Side-chain changes in an antibody Fv against the RelE toxin

The target was RelE, the toxin of an alphaproteobacterial RelE/RelB toxin-antitoxin system: MHAVIETNAYLSAAKDAGMSDHERTAVVDMIAANPQIGEIMPGCGGARKLRFAKPGKGKSGGYRVISYFAGDDIPVFLLTVFGKGEKVSLSQGERNALAALTKTLRSTL

The starting design was this antibody Fv: VH: QVQLVQSGAEVKKPGASVKVSCKAFGYTFTFYYIHWVRQAPGQGLEWVGWILPENGGTNYAQKFQGRVTMTRDTSISTAYMELSRLRSDDTAVYYCARQDILFSSLDIWGQGTMVTVSS VL: DIQMTQSPSSVSASVGDRVTIACRASESKNIEVNWYQQRPGKAPQLLIYADDELHSGVPSRFSGSGSGTDFTLTINSLQPEDFATYYCQQSTGYPWTFGGGTKLEIK

Structure prediction before any mutation:
Amino acid sequence: MHAVIETNAYLSAAKDAGMSDHERTAVVDMIAANPQIGEIMPGCGGARKLRFAKPGKGKSGGYRVISYFAGDDIPVFLLTVFGKGEKVSLSQGERNALAALTKTLRSTL
Amino acid sequence: QVQLVQSGAEVKKPGASVKVSCKAFGYTFTFYYIHWVRQAPGQGLEWVGWILPENGGTNYAQKFQGRVTMTRDTSISTAYMELSRLRSDDTAVYYCARQDILFSSLDIWGQGTMVTVSS
Amino acid sequence: DIQMTQSPSSVSASVGDRVTIACRASESKNIEVNWYQQRPGKAPQLLIYADDELHSGVPSRFSGSGSGTDFTLTINSLQPEDFATYYCQQSTGYPWTFGGGTKLEIK
């Protein structure tokens, strides 16, 4: 099981997206078991996008969790999260901000 | 205007190889996965694989593993798919398509390239 | 592999009709479905992503729904330009897979 850090920005975004404590725990457990899960987001400093489906029959949608894996001896960082329909694109500035954040995380170990 | 423009139709004999190009316009090429999807005449759609232009990483459907090679040239915003040891059942229209950054959907498609494999 | 079973394979309908196309996944866990329209001789075009989100520029007479294994595309008040083939596609697991298609023909 890999260590996972929920950043303050992630926790704020999770609250805004309406994630329950159960859903947050499930995301952490999934990433801890597979720290490189998700697809690389091009231009975002190595950040990955993972779809987490909402639990429960009849529910659609889900969350897009943005994570950063830097190495086997470094915790996986949860950077932010979006609910379905909350965001349809990332600006160049938003991509650059993610890239800068991942660079900072690498340098502060 | 965002678009993907593919190379022209190809006619090949069994055992040959084909290389199809897909040139991106109107967006930053390295910011999106490029998928390849084929459609045999009168048939449905079949996923071949993807390439990530940023680093050249690929993922191929097992059916094509060992026969398909996807590459790109970022200096001219162009992706390529090469299929070797062609068989008659490789006759199809081959599409390239761009994957959305936040969702796993193919939001822009090339016009398609007909590849005909006949004796 | 996740198989997508689409029905019906064809349907004949009139302008103004309501049509529903069904798509069933072979697995129920975390399935996410997109829908594409393909007009004769043209490339597919994205209609619906993430089960039920309309792609930019798609008319509101199109809607998607579903959960678990069962997904639908609904076209309200068919227009002449809607006569095409429709494909569902799962993006949950590799290989990505498409339904067999539903050809919508004018009656």

The site on RelE included a loop from E39 to G43, a basic patch formed by strand residues K49, R51 and R64, and a loop from K84 to L90 leading into a helix bearing Q92 and R95. Antibody residues are marked heavy or light, and numbering is sequential along each chain. All structures and outcomes here were computed, and none was tested in the laboratory. Each variant was made from the best design so far, called the reference, and compared with it.

Heavy D100→L ranked far worse than the starting design. The aspartate, in CDR-H3, had only grazed target V88, yet with leucine the antibody could not be placed reliably. So small a contact does not explain the loss; the loop may have needed a polar residue here.

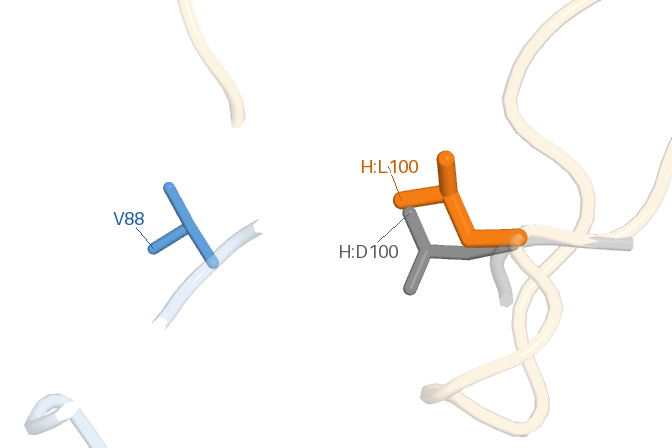
Heavy D100→L laid onto the reference pose near target V88, with the old side chain gray, the new one orange and target residues blue. Each close-up shows one of several predicted models, with close polar atoms joined by dashes; the description keeps to bonds found in a majority of the models.

With light N30→Y, predicted affinity fell. The CDR-L1 asparagine had rested against target A53 while its backbone hydrogen-bonded to target R51. Tyrosine touched target A53 and M30 but lost that bond, which the extra packing apparently did not repay.

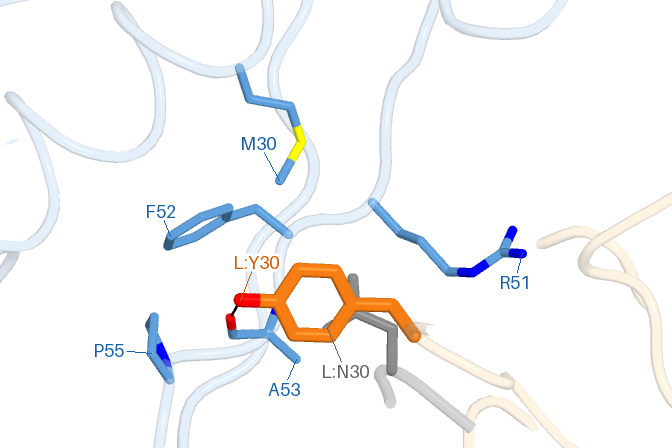
Light N30→Y among target M30, R51, F52, A53 and P55.

Heavy D100→E ranked better and became the reference. Longer by a methylene group, glutamate kept the negative charge and settled against target V88, which aspartate had hardly reached. Elsewhere, heavy F31 gained a backbone hydrogen bond to target R95, and heavy L102 lost its bond to target K49. The added reach probably helped.

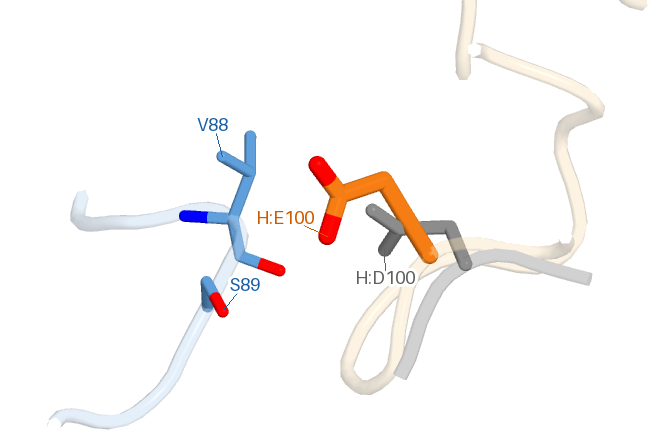
Heavy D100→E beside target V88 and S89.

Heavy Y33→W was predicted to bind more weakly. This CDR-H1 tyrosine had lain against target P42 and hydrogen-bonded to the backbone of target I40. Tryptophan kept only the proline contact, and the bond from heavy S104 to target K49 also disappeared. A larger ring seemed a poor substitute for one with a well-placed hydroxyl.

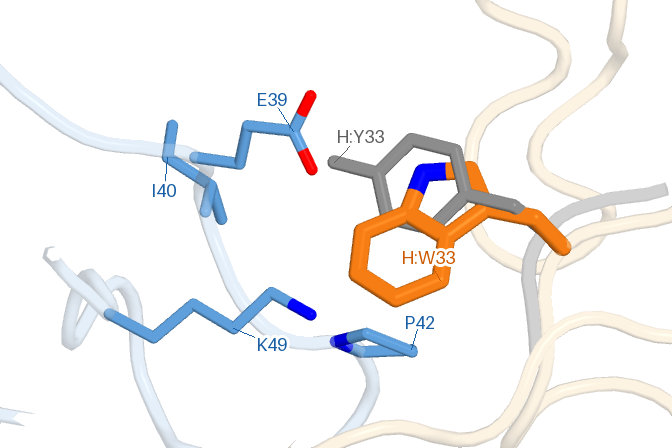
Heavy Y33→W with target E39, I40, P42 and K49.

Predicted affinity fell sharply with heavy F31→I. The phenylalanine, in CDR-H1, had spanned target G43 and the helix residues Q92 and R95, whereas the variant had no dependable binding mode. Isoleucine is also hydrophobic, but it is shorter and branches near the backbone, so it may have been unable to cover that gap.

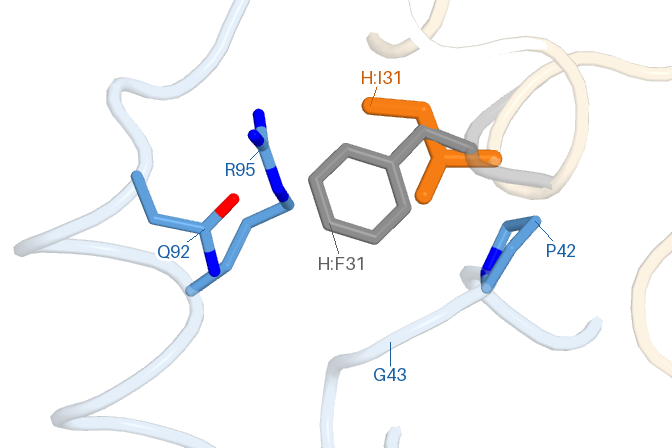
Heavy F31→I with target P42, G43, Q92 and R95.

Heavy L102→Q underperformed badly in silico. From CDR-H3, leucine had nestled against target F82 and the stretch from K87 to L90, with a backbone hydrogen bond to target R64. Glutamine left the complex uncertain, plausibly because burying a polar amide among phenylalanine, valine and leucine is costly.

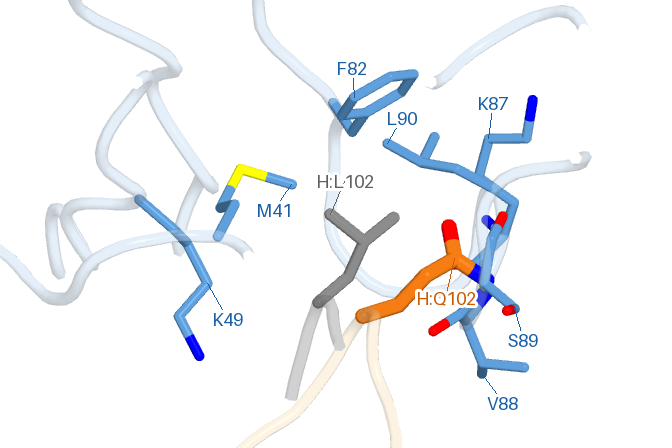
Heavy L102→Q laid onto the reference pose, with target M41, K49, F82 and K87 to L90.

Light Y94→G ranked far worse. The CDR-L3 tyrosine had hydrogen-bonded to target E39, and with glycine no trustworthy arrangement emerged. Either the missing side chain or the flexibility that glycine brings to a loop could have been responsible.

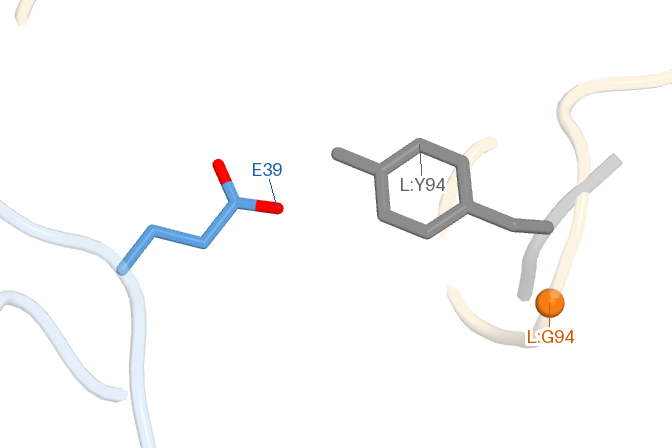
Light Y94→G laid onto the reference pose near target E39.

Heavy F103→T + light Y94→K was predicted to bind more tightly, and both mutations were carried forward. The CDR-H3 phenylalanine had touched target R64, K84 and V88, of which threonine kept only V88. Lysine gave up the bond to target E39 and found no lasting partner. Meanwhile, heavy I101 gained packing against target E39 and K49 and a backbone hydrogen bond to K49, suggesting that CDR-H3 sat more snugly. Neither mutation can be credited alone. Since the tyrosine's bond was dispensable here, the earlier glycine more likely did its harm by loosening the loop.

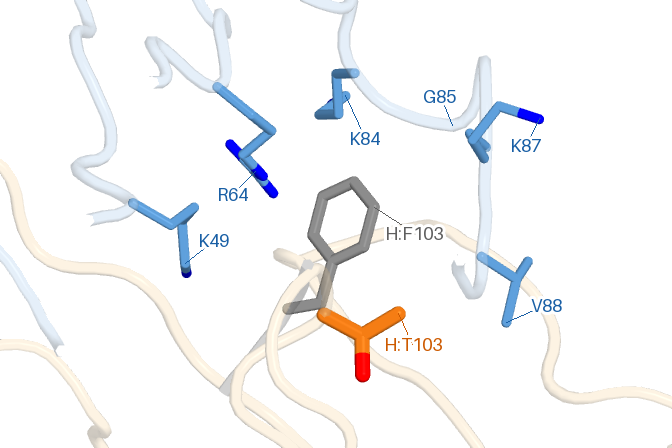
Heavy F103→T with target K49, R64, K84, G85, K87 and V88.

Heavy Y33→A caused a large fall in predicted affinity. Alanine lost the hydrogen bond to the target I40 backbone and scarcely reached target P42, while heavy F31 and I101 also lost packing. Together with the tryptophan result, this suggested that both the ring and the hydroxyl of tyrosine mattered.

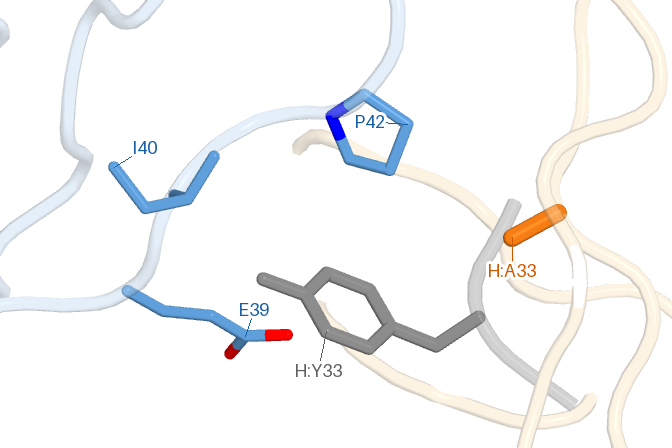
Heavy Y33→A with target E39, I40 and P42.

Heavy F31→M ranked about level with the reference, which kept its phenylalanine. Methionine retained the contacts with target G43 and R95, traded Q92 for P42, and made a backbone hydrogen bond to R95. A long, unbranched hydrophobic chain could apparently stand in for the ring where isoleucine could not.

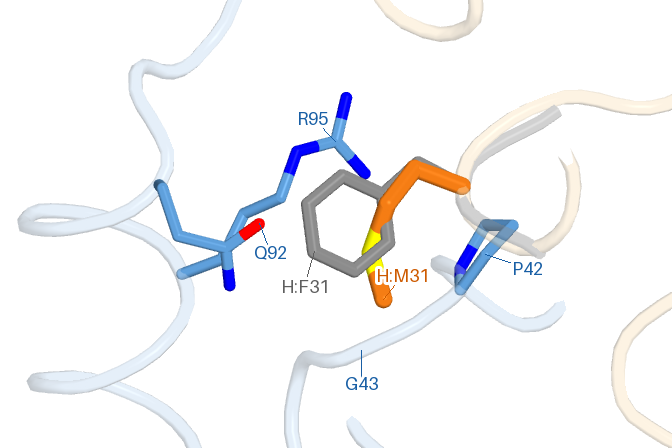
Heavy F31→M with target P42, G43, Q92 and R95.

Heavy Q99→Y outperformed the reference in silico and replaced it. The CDR-H3 glutamine had hydrogen-bonded to target E39, and tyrosine did the same while also packing against that residue. Heavy Y32 gained a hydrogen bond to target S89, and heavy F31 a backbone bond to target R95. Adding contact surface while preserving the polar interaction was the likely benefit.

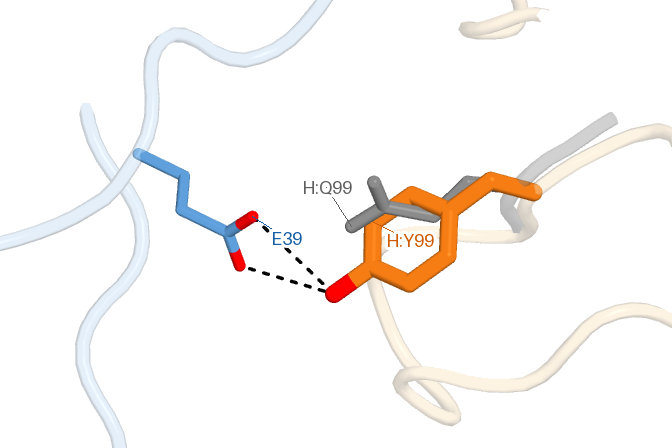
Heavy Q99→Y beside target E39.

Heavy Y32→R + heavy I101→A was predicted to bind far more weakly. Arginine kept the CDR-H1 hydrogen bond to target S89 but brought a positive charge close to target R95. In CDR-H3, alanine retained the backbone bond to target K49 but shed isoleucine's packing against target E39, M41, P42 and K49. Repulsion, lost packing or both could explain the result, and a new salt bridge from heavy E100 to target R95 did not rescue it.

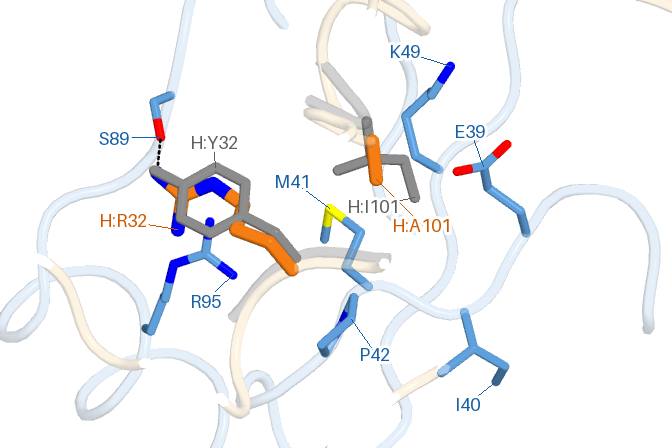
Heavy Y32→R + heavy I101→A with target E39 to P42, K49, S89 and R95.

Predicted affinity was essentially unchanged by heavy S104→D, so serine stayed. This CDR-H3 residue had hydrogen-bonded to target K49. Aspartate formed salt bridges with target K49, R51 and R64, but it also sat near the negative target E39. That repulsion, along with the cost of stripping water from a charge, may have cancelled the gain.

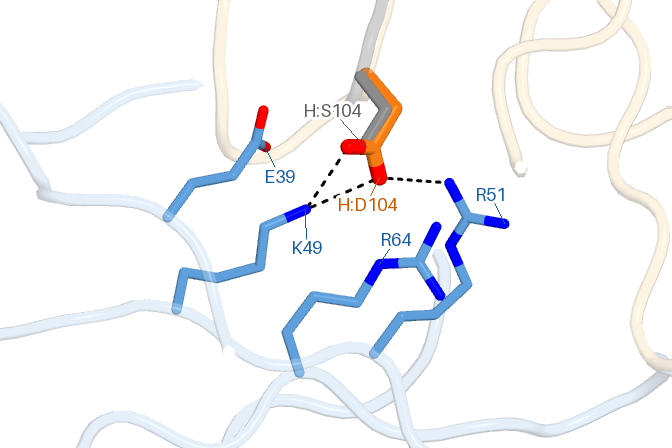
Heavy S104→D with target E39, K49, R51 and R64.

Heavy D107→E ranked much like the reference and was not retained. Neither acid made a persistent target contact from this position at the end of CDR-H3, consistent with a conservative exchange outside the interface.

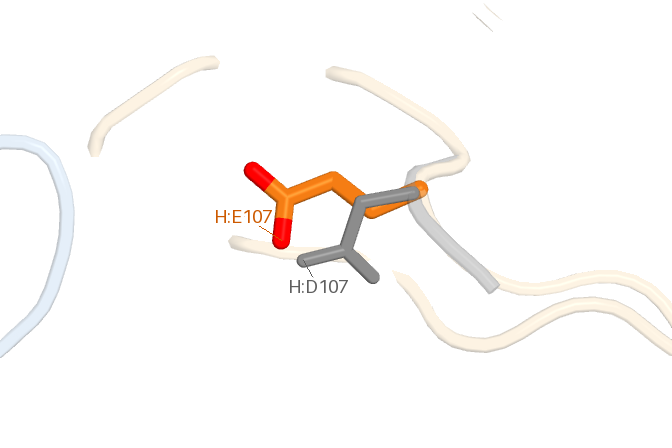
Heavy D107→E, with no target residue close enough to be drawn.

Heavy E100→R ranked worse. Glutamate had lain against target V88 and S89 and hydrogen-bonded to S89. Arginine kept only the V88 contact, and the bonds from heavy F31 to target R95 and heavy Y32 to target S89 were lost. Across the residues tried here, an acid seemed most suitable, perhaps because this face of RelE is rich in positive charge.

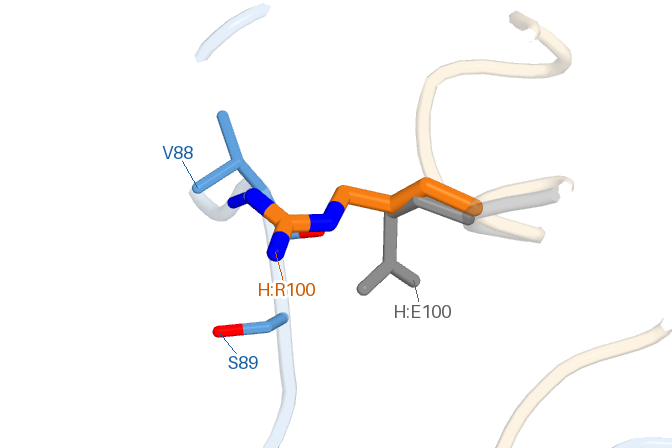
Heavy E100→R beside target V88 and S89.

Light E32→W + light D52→W underperformed in silico. The CDR-L1 glutamate had formed salt bridges with target R51 and R64, and the CDR-L2 aspartate with target K84. Light W32 spread over target R51, A53, G62, R64 and K84, while light W52 touched target K59 and K84. Hydrogen bonds from the heavy chain to target S89 and R95 also vanished. Broad aromatic contact appeared to be worth less than charge pairing, although the two mutations were not tested separately.

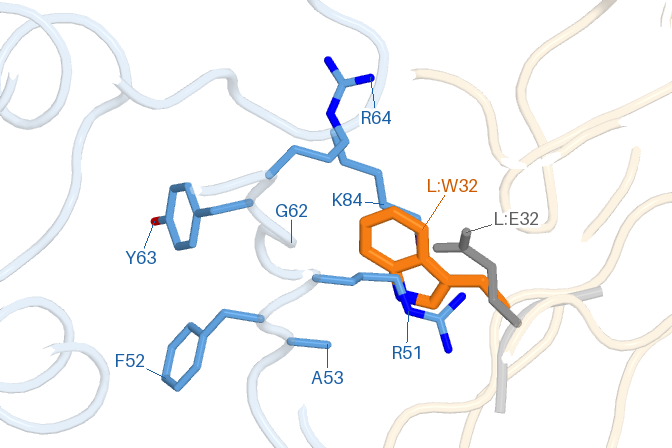
Light E32→W with target R51, F52, A53, G62, Y63, R64 and K84.

The best design overall carried heavy Q99→Y + heavy D100→E + heavy F103→T + light Y94→K. It ranked far better than the start, and its interface was predicted with confidence.

Its sequence was: VH: QVQLVQSGAEVKKPGASVKVSCKAFGYTFTFYYIHWVRQAPGQGLEWVGWILPENGGTNYAQKFQGRVTMTRDTSISTAYMELSRLRSDDTAVYYCARYEILTSSLDIWGQGTMVTVSS VL: DIQMTQSPSSVSASVGDRVTIACRASESKNIEVNWYQQRPGKAPQLLIYADDELHSGVPSRFSGSGSGTDFTLTINSLQPEDFATYYCQQSTGKPWTFGGGTKLEIK

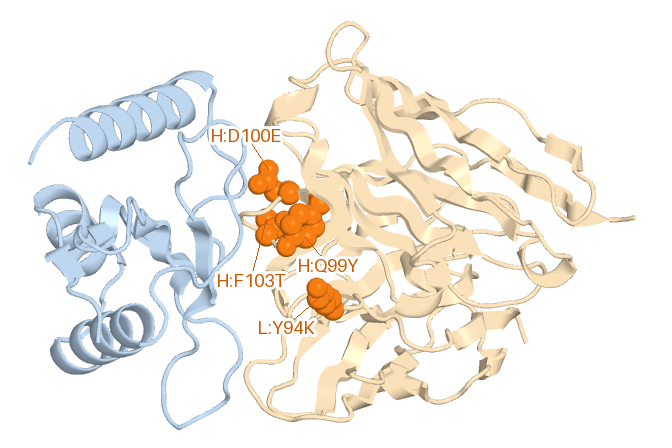
The whole final complex, with RelE pale blue, the antibody pale orange and the side chains that differ from the start as orange spheres.

Against RelE, the predictions favored a hydrophobic center supplied by the heavy chain: phenylalanine or methionine at heavy 31 between target G43 and R95, leucine at heavy 102 against target K87 to L90, and probably isoleucine at heavy 101 over target M41 and P42. Around it they favored side chains that both pack and hydrogen-bond, namely tyrosine at heavy 33 for target I40 and P42, tyrosine at heavy 99 for target E39, and glutamate at heavy 100 for target V88 and S89. Acids at light 32 and 52 suited target R51, R64 and K84, while heavy T103 and light K94 were supported as a pair.

The predictions argued against shrinking the central side chains, making heavy 102 polar, putting leucine or arginine at heavy 100, placing glycine at light 94, or replacing the polar contacts of light 30, 32 and 52 with bulky rings. Extra salt bridges from heavy 104, close to target E39, brought no predicted advantage.